An arginine stands in a loop at the centre of today's site, offering a long, positively charged side chain and several ways to hydrogen bond. It belongs to a MoaD/ThiS family protein from Candidatus Yanofskybacteria, and our binder is a nanobody. Everything we will see, structures and outcomes alike, is computed rather than measured.

Here is the target: METEKPKDRNPSTKELEHTVTIGGKPEKVSLEPGARLSDLLKKFLKTHPGLNLAGHSILLNSRLINHHEGELKENPILVQPSTVTIAPRLSGG

And here is the starting nanobody: QVQLVESGGGLVQAGASLRLSCAASGSLSSGTNPAIGWYRQAPGKQRELVAAIEWDYGVPNYADSVKGRFTISRDRAKNMVYLQMNSLKPEDTAVYYCNFTSGYYSYDYNSWGQGTQVTVSS

Predicted structure:
């Protein structure tokens, strides 16, 4: 008789609603608390199959996030509703 | 498999402090981007994430409801994570759970403790 994992099979965990903006167009993406930036981007990219992050800068709450050809080098846990901006890469930076 | 045991809960008066501990067994560095989170669930409410800390670099993050009152920290040598809770309010009453995640995605590996009760009386 095993102890059931807390909330692993129960959708009673409060979701966080994040915003991903590309080309000035915000889209809402909801995830469970404790999701990482990688989870957010994976869910967003499912509806944007032509988007290649390698040519883009990624900002989390206006802070530049390091990535190498689309693979995140900084991959924070999203504790609060967050805004992600995907923008064409700027030279030098 | 990582196992987590919470301790340090109890009954305290509003304005008091408590320090929760999360003891981990197993290697917490064996994956990508290991992190520990503290969640809480009050009776009749959904579980919410309160604070998280990246295991390798110790970068903390907090929910707005606890910023300035709670501090998450870790001791890599002892495989411990702590939640220092100051200026406790009755609204902080909940079962507090420790959670470990590892991997590029949050669902790659996920492990939970069984919880410790915190009760704050007015």
């Amino acid at each position: 008789m095993e102890t059931e994992k807390p909330k692993d099979r129960n959708p009673s965990t409060k979701e966080l609603e994040h915003t991903v903006t590309i080309g000035g167009k915000p889209e809402k993406v909801s995830l469970e608390p404790g999701a990482r930036l990688s989870d957010l981007l994976k869910k967003f990219l499912k509806t944007h199959p032509g988007l290649n992050l390698a040519g883009h800068s990624i900002l989390l709450n206006s802070r530049l996030i390091n990535h190498h050809e689309g693979e995140l080098k900084e991959n924070p846990i999203l504790v609060q509703p967050s805004t992600v901006t995907i923008a064409p890469r700027l030279s030098g930076g | 498999q990582v196992q987590l045991v919470e301790s340090g809960g109890g009954l305290v008066q509003a304005g008091a402090s408590l320090r929760l501990s999360c003891a981990a067994s197993g290697s917490l560095s064996s994956g990508t981007n290991p992190a520990i989170g503290w969640y809480r669930q009050a009776p009749g409410k959904q579980r919410e994430l309160v604070a998280a800390i990246e295991w390798d670099y110790g970068v903390p993050n907090y929910a707005d409801s606890v910023k300035g009152r709670f501090t998450i920290s870790r001791d890599r040598a002892k495989n411990m994570v702590y939640l220092q809770m100051n200026s406790l309010k009755p609204e902080d009453t909940a079962v507090y759970y420790c959670n470990f995640t590892s991997g590029y995605y949050s669902y790659d590996y996920n492990s939970w403790g069984q919880g410790t009760q915190v009760t704050v009386s007015s």

Numbering is sequential along each chain, without an antibody scheme. That arginine is the target's R36, and the binder's CDR1 and CDR3 both reach it. CDR3 also meets a target helix carrying S38, D39 and K42, while CDR2 lies against the target's I77 and V79. Mutations are always in the binder, and each variant is made from the running best and compared with it.

## Variant 1: Y104V/S106G

We begin in CDR3 with Y104V/S106G, which ranks worse. The binder's Y104 lies against target S38, E71 and L72, and hydrogen bonds to S38, N75 and the L72 backbone. Its neighbour S106 bonds to target D39. Valine only grazes target D39 and K42, glycine makes no lasting contact, and the nanobody shifts, gaining a bond to target Q80 but losing backbone bonds to S12 and K14.

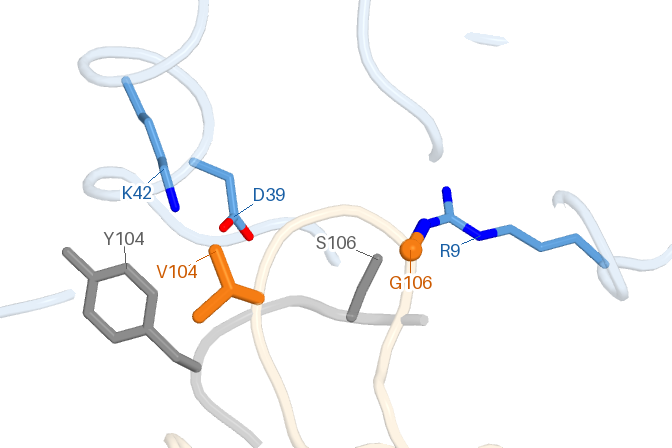
Y104V/S106G near target R9, D39 and K42, with the old binder laid onto the new pose; old side chains are gray, new ones orange and target residues blue. Here and below, any dashes link polar atoms that lie close in one sampled model; the text follows the consensus of the predictions, so the two can differ.

## Variant 2: S106G

S106G alone is predicted to weaken binding greatly, and the nanobody cannot be placed reliably. Glycine removes the hydroxyl that bonds to target D39 and probably loosens the loop. The contacts don't explain why the previous pair suffers less.

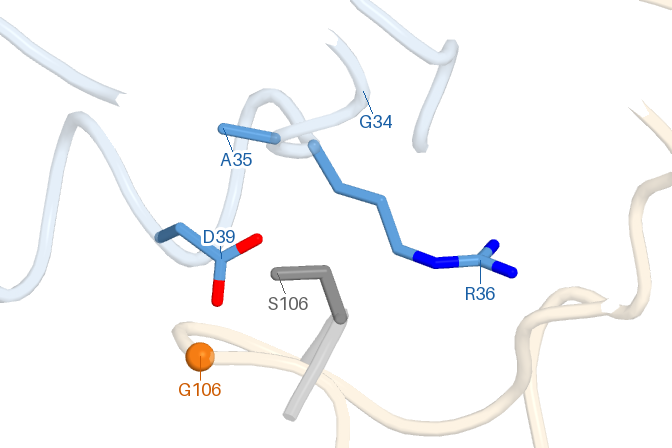
S106G laid onto the earlier pose, beside target R36 and D39.

## Variant 3: N61H/S102A

With N61H/S102A, predicted binding is sharply reduced. The binder's N61, in CDR2, rests against target V79, while S102, in CDR3, just brushes target R36. No dependable pose emerges. Histidine may be too bulky, or the serine hydroxyl may support the loop; we cannot separate the two.

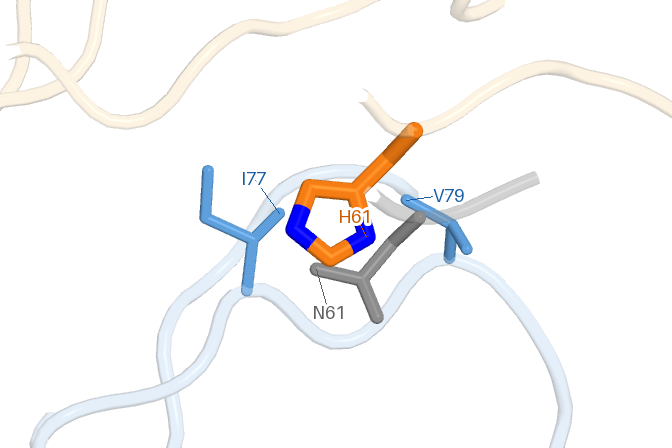
N61H beside target I77 and V79.

## Variant 4: Y104Q

Y104Q ranks far worse and leaves the pose uncertain. Glutamine can hydrogen bond, but it has no broad ring to lay against target S38, E71 and L72. Polarity alone seems insufficient here.

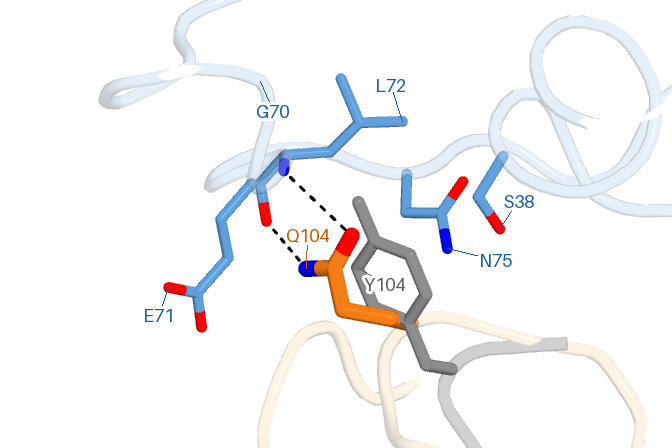
Y104Q among target S38, E71, L72 and N75.

## Variant 5: N33E/P34Y

Over in CDR1, N33E/P34Y is predicted to impair binding severely. The backbone of the binder's N33 bonds to target R36. You might expect glutamate to pair with that arginine, yet it hardly reaches it, and the bond disappears. The new tyrosine loses even the proline's faint contact with R36. Either mutation might reshape the loop.

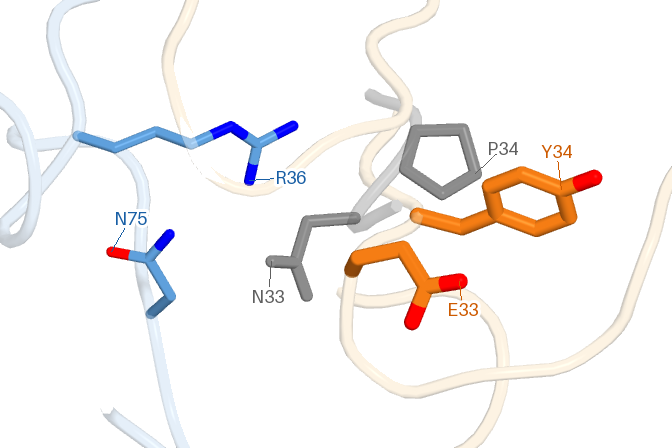
N33E/P34Y near target R36 and N75.

## Variant 6: Y105F/S106G

Back in CDR3, Y105F/S106G ranks far worse, with no trustworthy pose. The binder's Y105 lies along target S38, D39 and K42, and phenylalanine keeps its ring. Since S106G is so costly alone, we learn little about the tyrosine's hydroxyl.

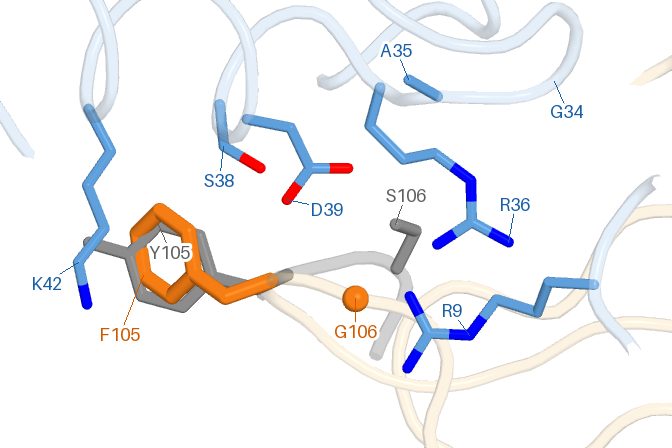
Y105F/S106G near target S38, D39 and K42.

## Variant 7: Y105V/S106R

Y105V/S106R is predicted to diminish binding greatly. Valine offers the target helix less surface than tyrosine. Arginine could in principle pair with target D39, but it is probably too long for a spot where serine bonds at close range. The pose is too uncertain to check either idea.

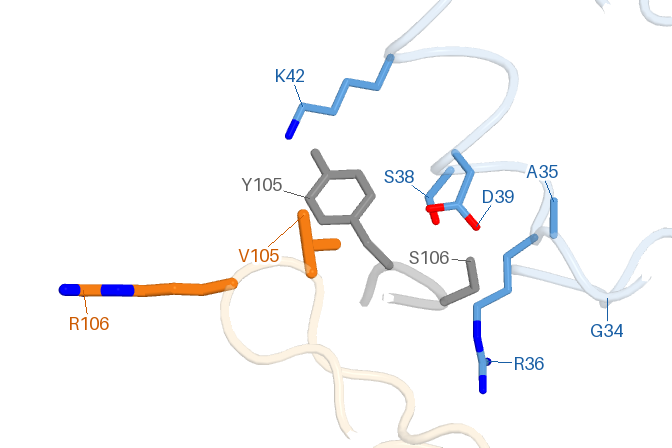
Y105V/S106R laid onto the earlier pose, near target S38, D39 and K42.

## Variant 8: T101H

For T101H, predicted binding is much reduced. This CDR3 threonine bonds to target R36 through both backbone and side chain, and with histidine no convincing complex forms. A ring may crowd the arginine.

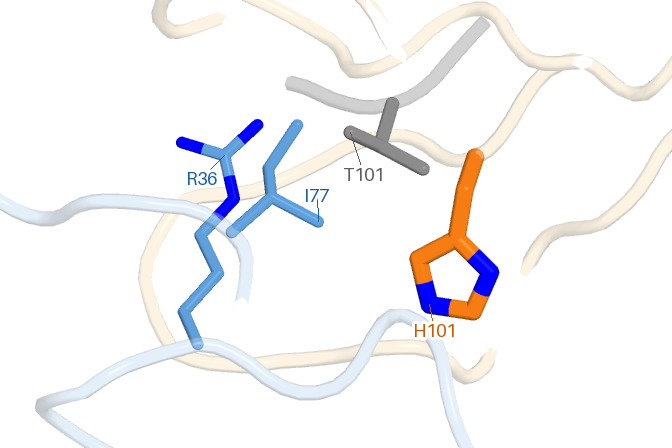
T101H beside target R36 and I77.

## Variant 9: E54F/S102Y

E54F/S102Y ranks far worse. The binder's E54, in CDR2, only skims target P76, as S102 does target R36. With aromatic rings in both places, the model finds no reliable pose. A light contact evidently need not mean there is room to fill.

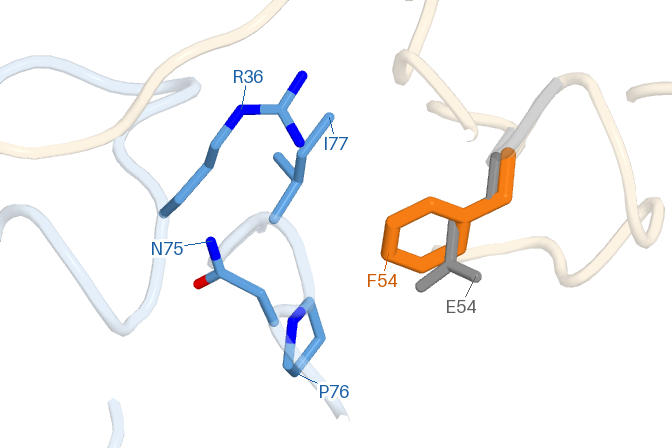
E54F laid onto the earlier pose, near target N75, P76 and I77.

## Variant 10: Y104F

Y104F removes just a hydroxyl, and it is predicted to weaken binding greatly. The tyrosine's bond to the target's L72 backbone goes, and the ring now only grazes target S38 and D39. The pose shifts, costing backbone bonds to target S12, K14 and R36. We can infer that the hydroxyl helps seat the ring.

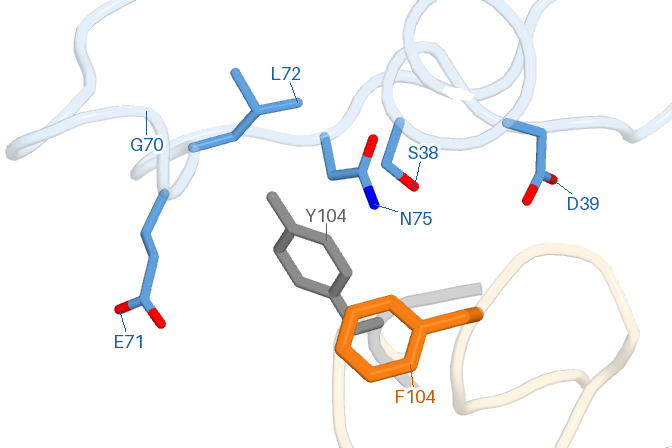
Y104F near target S38, D39, E71 and L72.

## Variant 11: P34Y/A52Y

Next comes P34Y/A52Y, which ranks far worse. In CDR2, tyrosine rests against target I77 as alanine did, and binder position 34 still only brushes target R36. Elsewhere, the binder's T101 loses its bonds to R36, and its Y107 loses one to target K42. Both variants containing P34Y fare poorly, but neither isolates it.

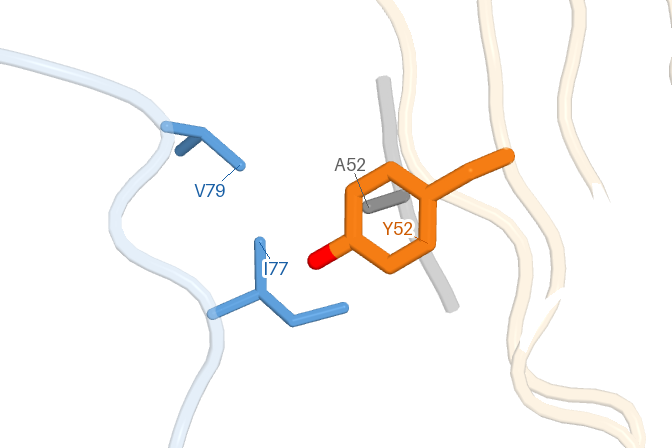
A52Y beside target I77 and V79.

## Variant 12: A52F/Y107S

A52F/Y107S is predicted to improve binding. Phenylalanine keeps the contact with target I77, offering that hydrophobic side chain more nonpolar surface than alanine can. In CDR3, serine gives up the tyrosine's bond to target K42.

The framework gains contacts with target P11, P33 and G34, while the binder's A35 leaves target I77 and its T101 loses its bonds to target R36. The new ring is a plausible contributor, but neither mutation is tested alone. We carry both forward in the new running best.

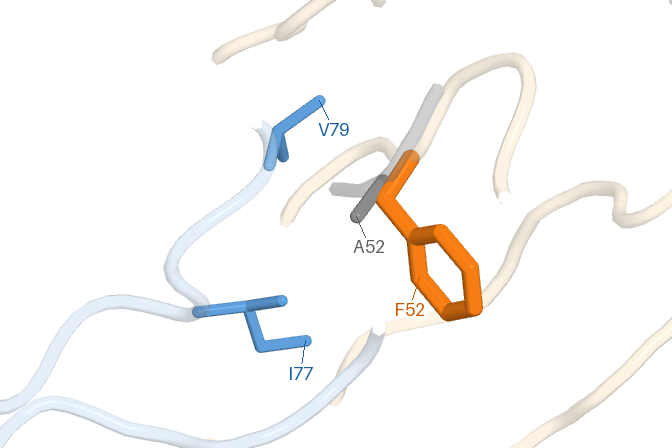
A52F beside target I77 and V79.

## Variant 13: Y104L/Y105R

With Y104L/Y105R, predicted binding is greatly reduced and the pose becomes unreliable. Leucine lacks the ring and hydroxyl that meet target L72, and arginine brings positive charge close to target K42. Either could be responsible.

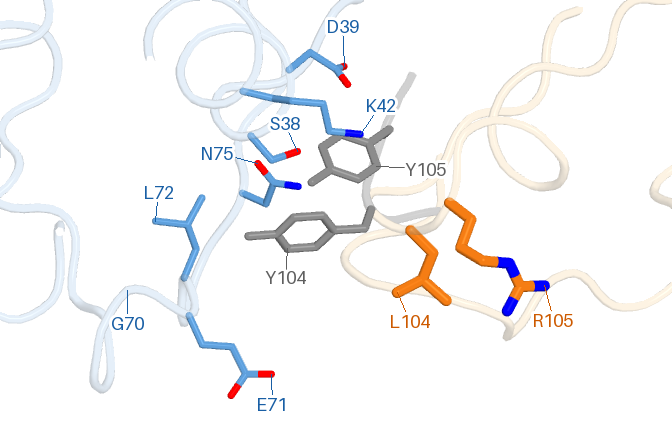
Y104L/Y105R near target S38, D39, K42 and L72.

## Variant 14: S102P

S102P ranks far worse, without a credible pose. The serine's slight contact with target R36 hardly explains this. Proline restricts the backbone, so it may distort the stretch of CDR3 leading to the binder's Y104.

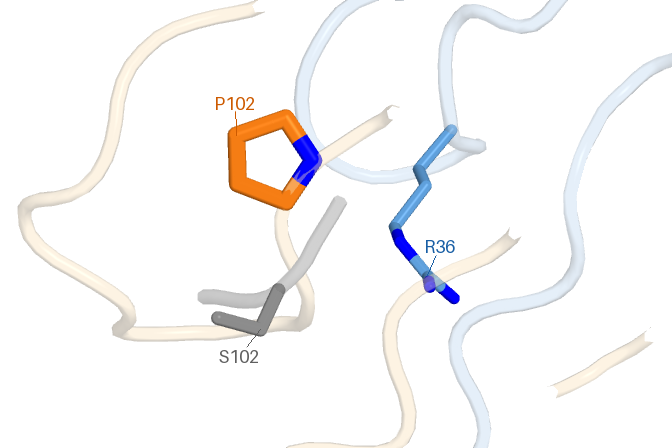
S102P beside target R36.

## Variant 15: N33F

In CDR1, N33F is predicted to strengthen binding. The backbone bond to target R36 stays, and the ring adds contact with target K73, E74 and N75. These are polar residues, but their backbones and side-chain carbons offer surface that a ring can cover, which probably explains the gain. Although a framework bond to target P11 is lost, this becomes the running best.

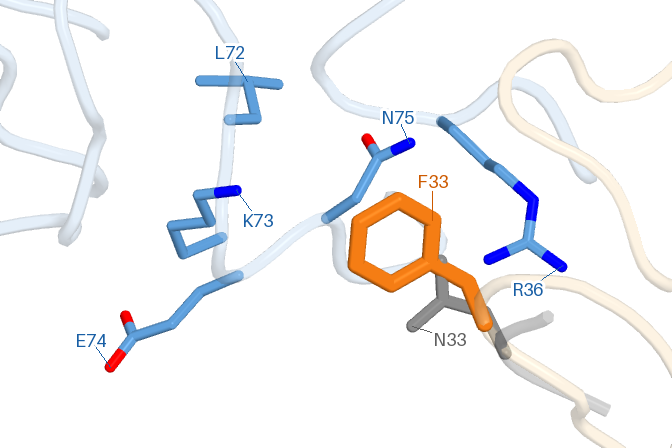
N33F among target R36, K73, E74 and N75.

## Variant 16: F33P

At the same position, F33P is predicted to impair binding severely. The backbone bond to target R36 survives, but contact with target K73, E74 and N75 vanishes. That points again to the ring, though proline's rigidity may add a cost.

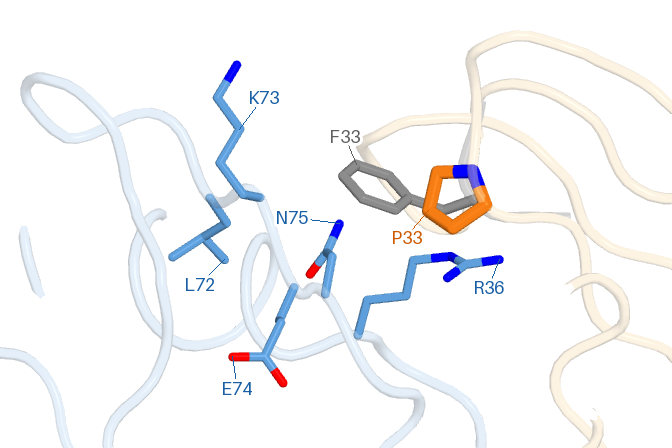
F33P near target R36, K73, E74 and N75.

## Variant 17: Y104A

Y104A ranks far worse. Alanine keeps the backbone bonds to target S38 and N75, but loses the packing against S38, E71 and L72 and the hydroxyl's bond. The backbone alone is apparently not enough.

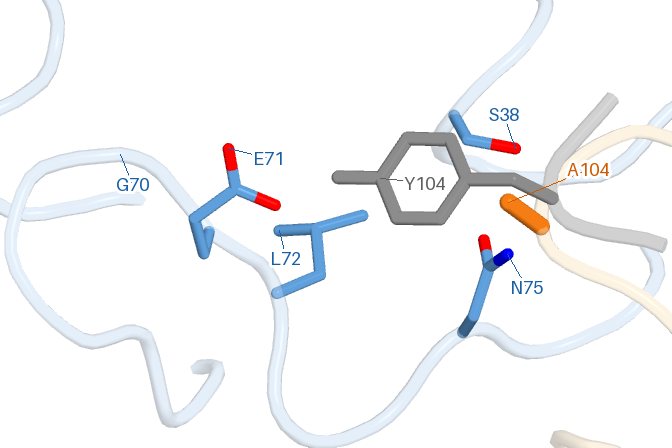
Y104A among target S38, E71, L72 and N75.

## Variant 18: E54D/T101D

E54D/T101D is predicted to diminish binding sharply. In the running best, the binder's T101 again has its backbone bond to target R36, and its E54 lightly touches target P76. Aspartate looks like a natural partner for the arginine, yet no reliable pose results. The geometry may not suit it, though E54D could share the blame.

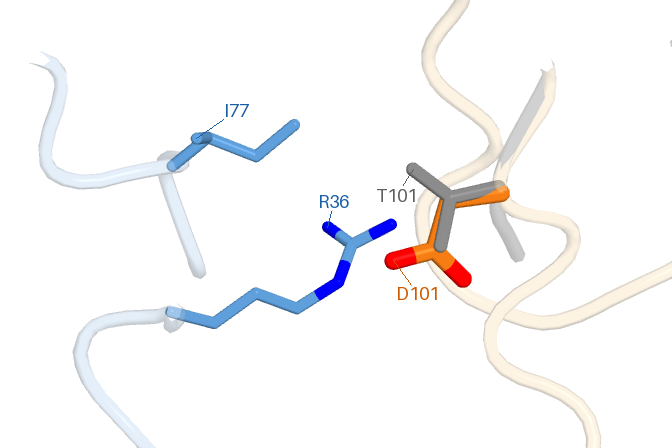
T101D laid onto the earlier pose, near target R36 and I77.

## Variant 19: F33N/T101S

F33N/T101S ranks far worse. Asparagine keeps the backbone bond to target R36 but gives up the contact with target K73, E74 and N75, undoing an earlier gain. Serine loses the threonine's backbone bond to R36, though its share of the cost is unknown. The binder's F52 picks up target V79, while the framework loses contact with V79 and T13.

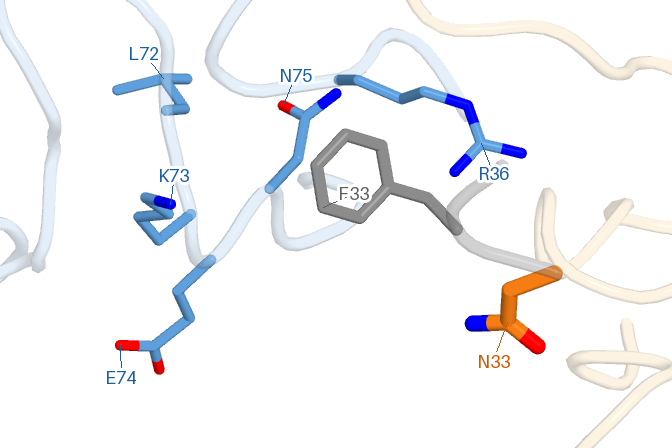
F33N near target R36, K73, E74 and N75.

## What this target wants

The best design overall is variant 15, which carries N33F/A52F/Y107S. It ranks far better than the start, and its interface is predicted with confidence.

Its sequence is: QVQLVESGGGLVQAGASLRLSCAASGSLSSGTFPAIGWYRQAPGKQRELVAFIEWDYGVPNYADSVKGRFTISRDRAKNMVYLQMNSLKPEDTAVYYCNFTSGYYSSDYNSWGQGTQVTVSS

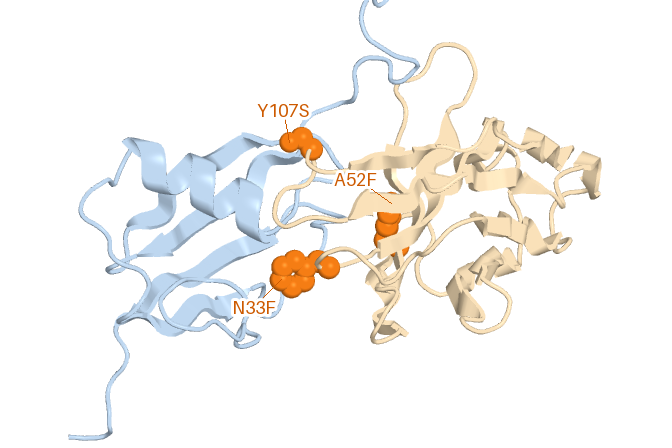
The final complex, with the target pale blue, the binder pale orange and side chains that differ from the start as orange spheres.

In CDR3, the predictions favor tyrosine at binder position 104, with its ring against target S38, E71 and L72 and its hydroxyl bonded to the L72 backbone. They favor serine at 106 for target D39, and threonine at 101 beside target R36. The binder's Y105 covers the helix and is worth keeping, although it never changes alone.

Elsewhere, they favor phenylalanine at binder position 33, covering target K73 to N75 while its backbone holds R36. Phenylalanine at 52, against target I77, is favored together with serine at 107, so the bond to target K42 appears dispensable. The binder's L49 and N61 rest against target V79, and its Q46 and R47 against target T13.

The predictions argue against replacing the binder's Y104, even with phenylalanine, and against histidine at 101, proline at 33 or 102, and glycine at 106. More tentatively, since these come only in pairs, they discourage tyrosine at 34 and charged residues placed simply to face target R36 or D39.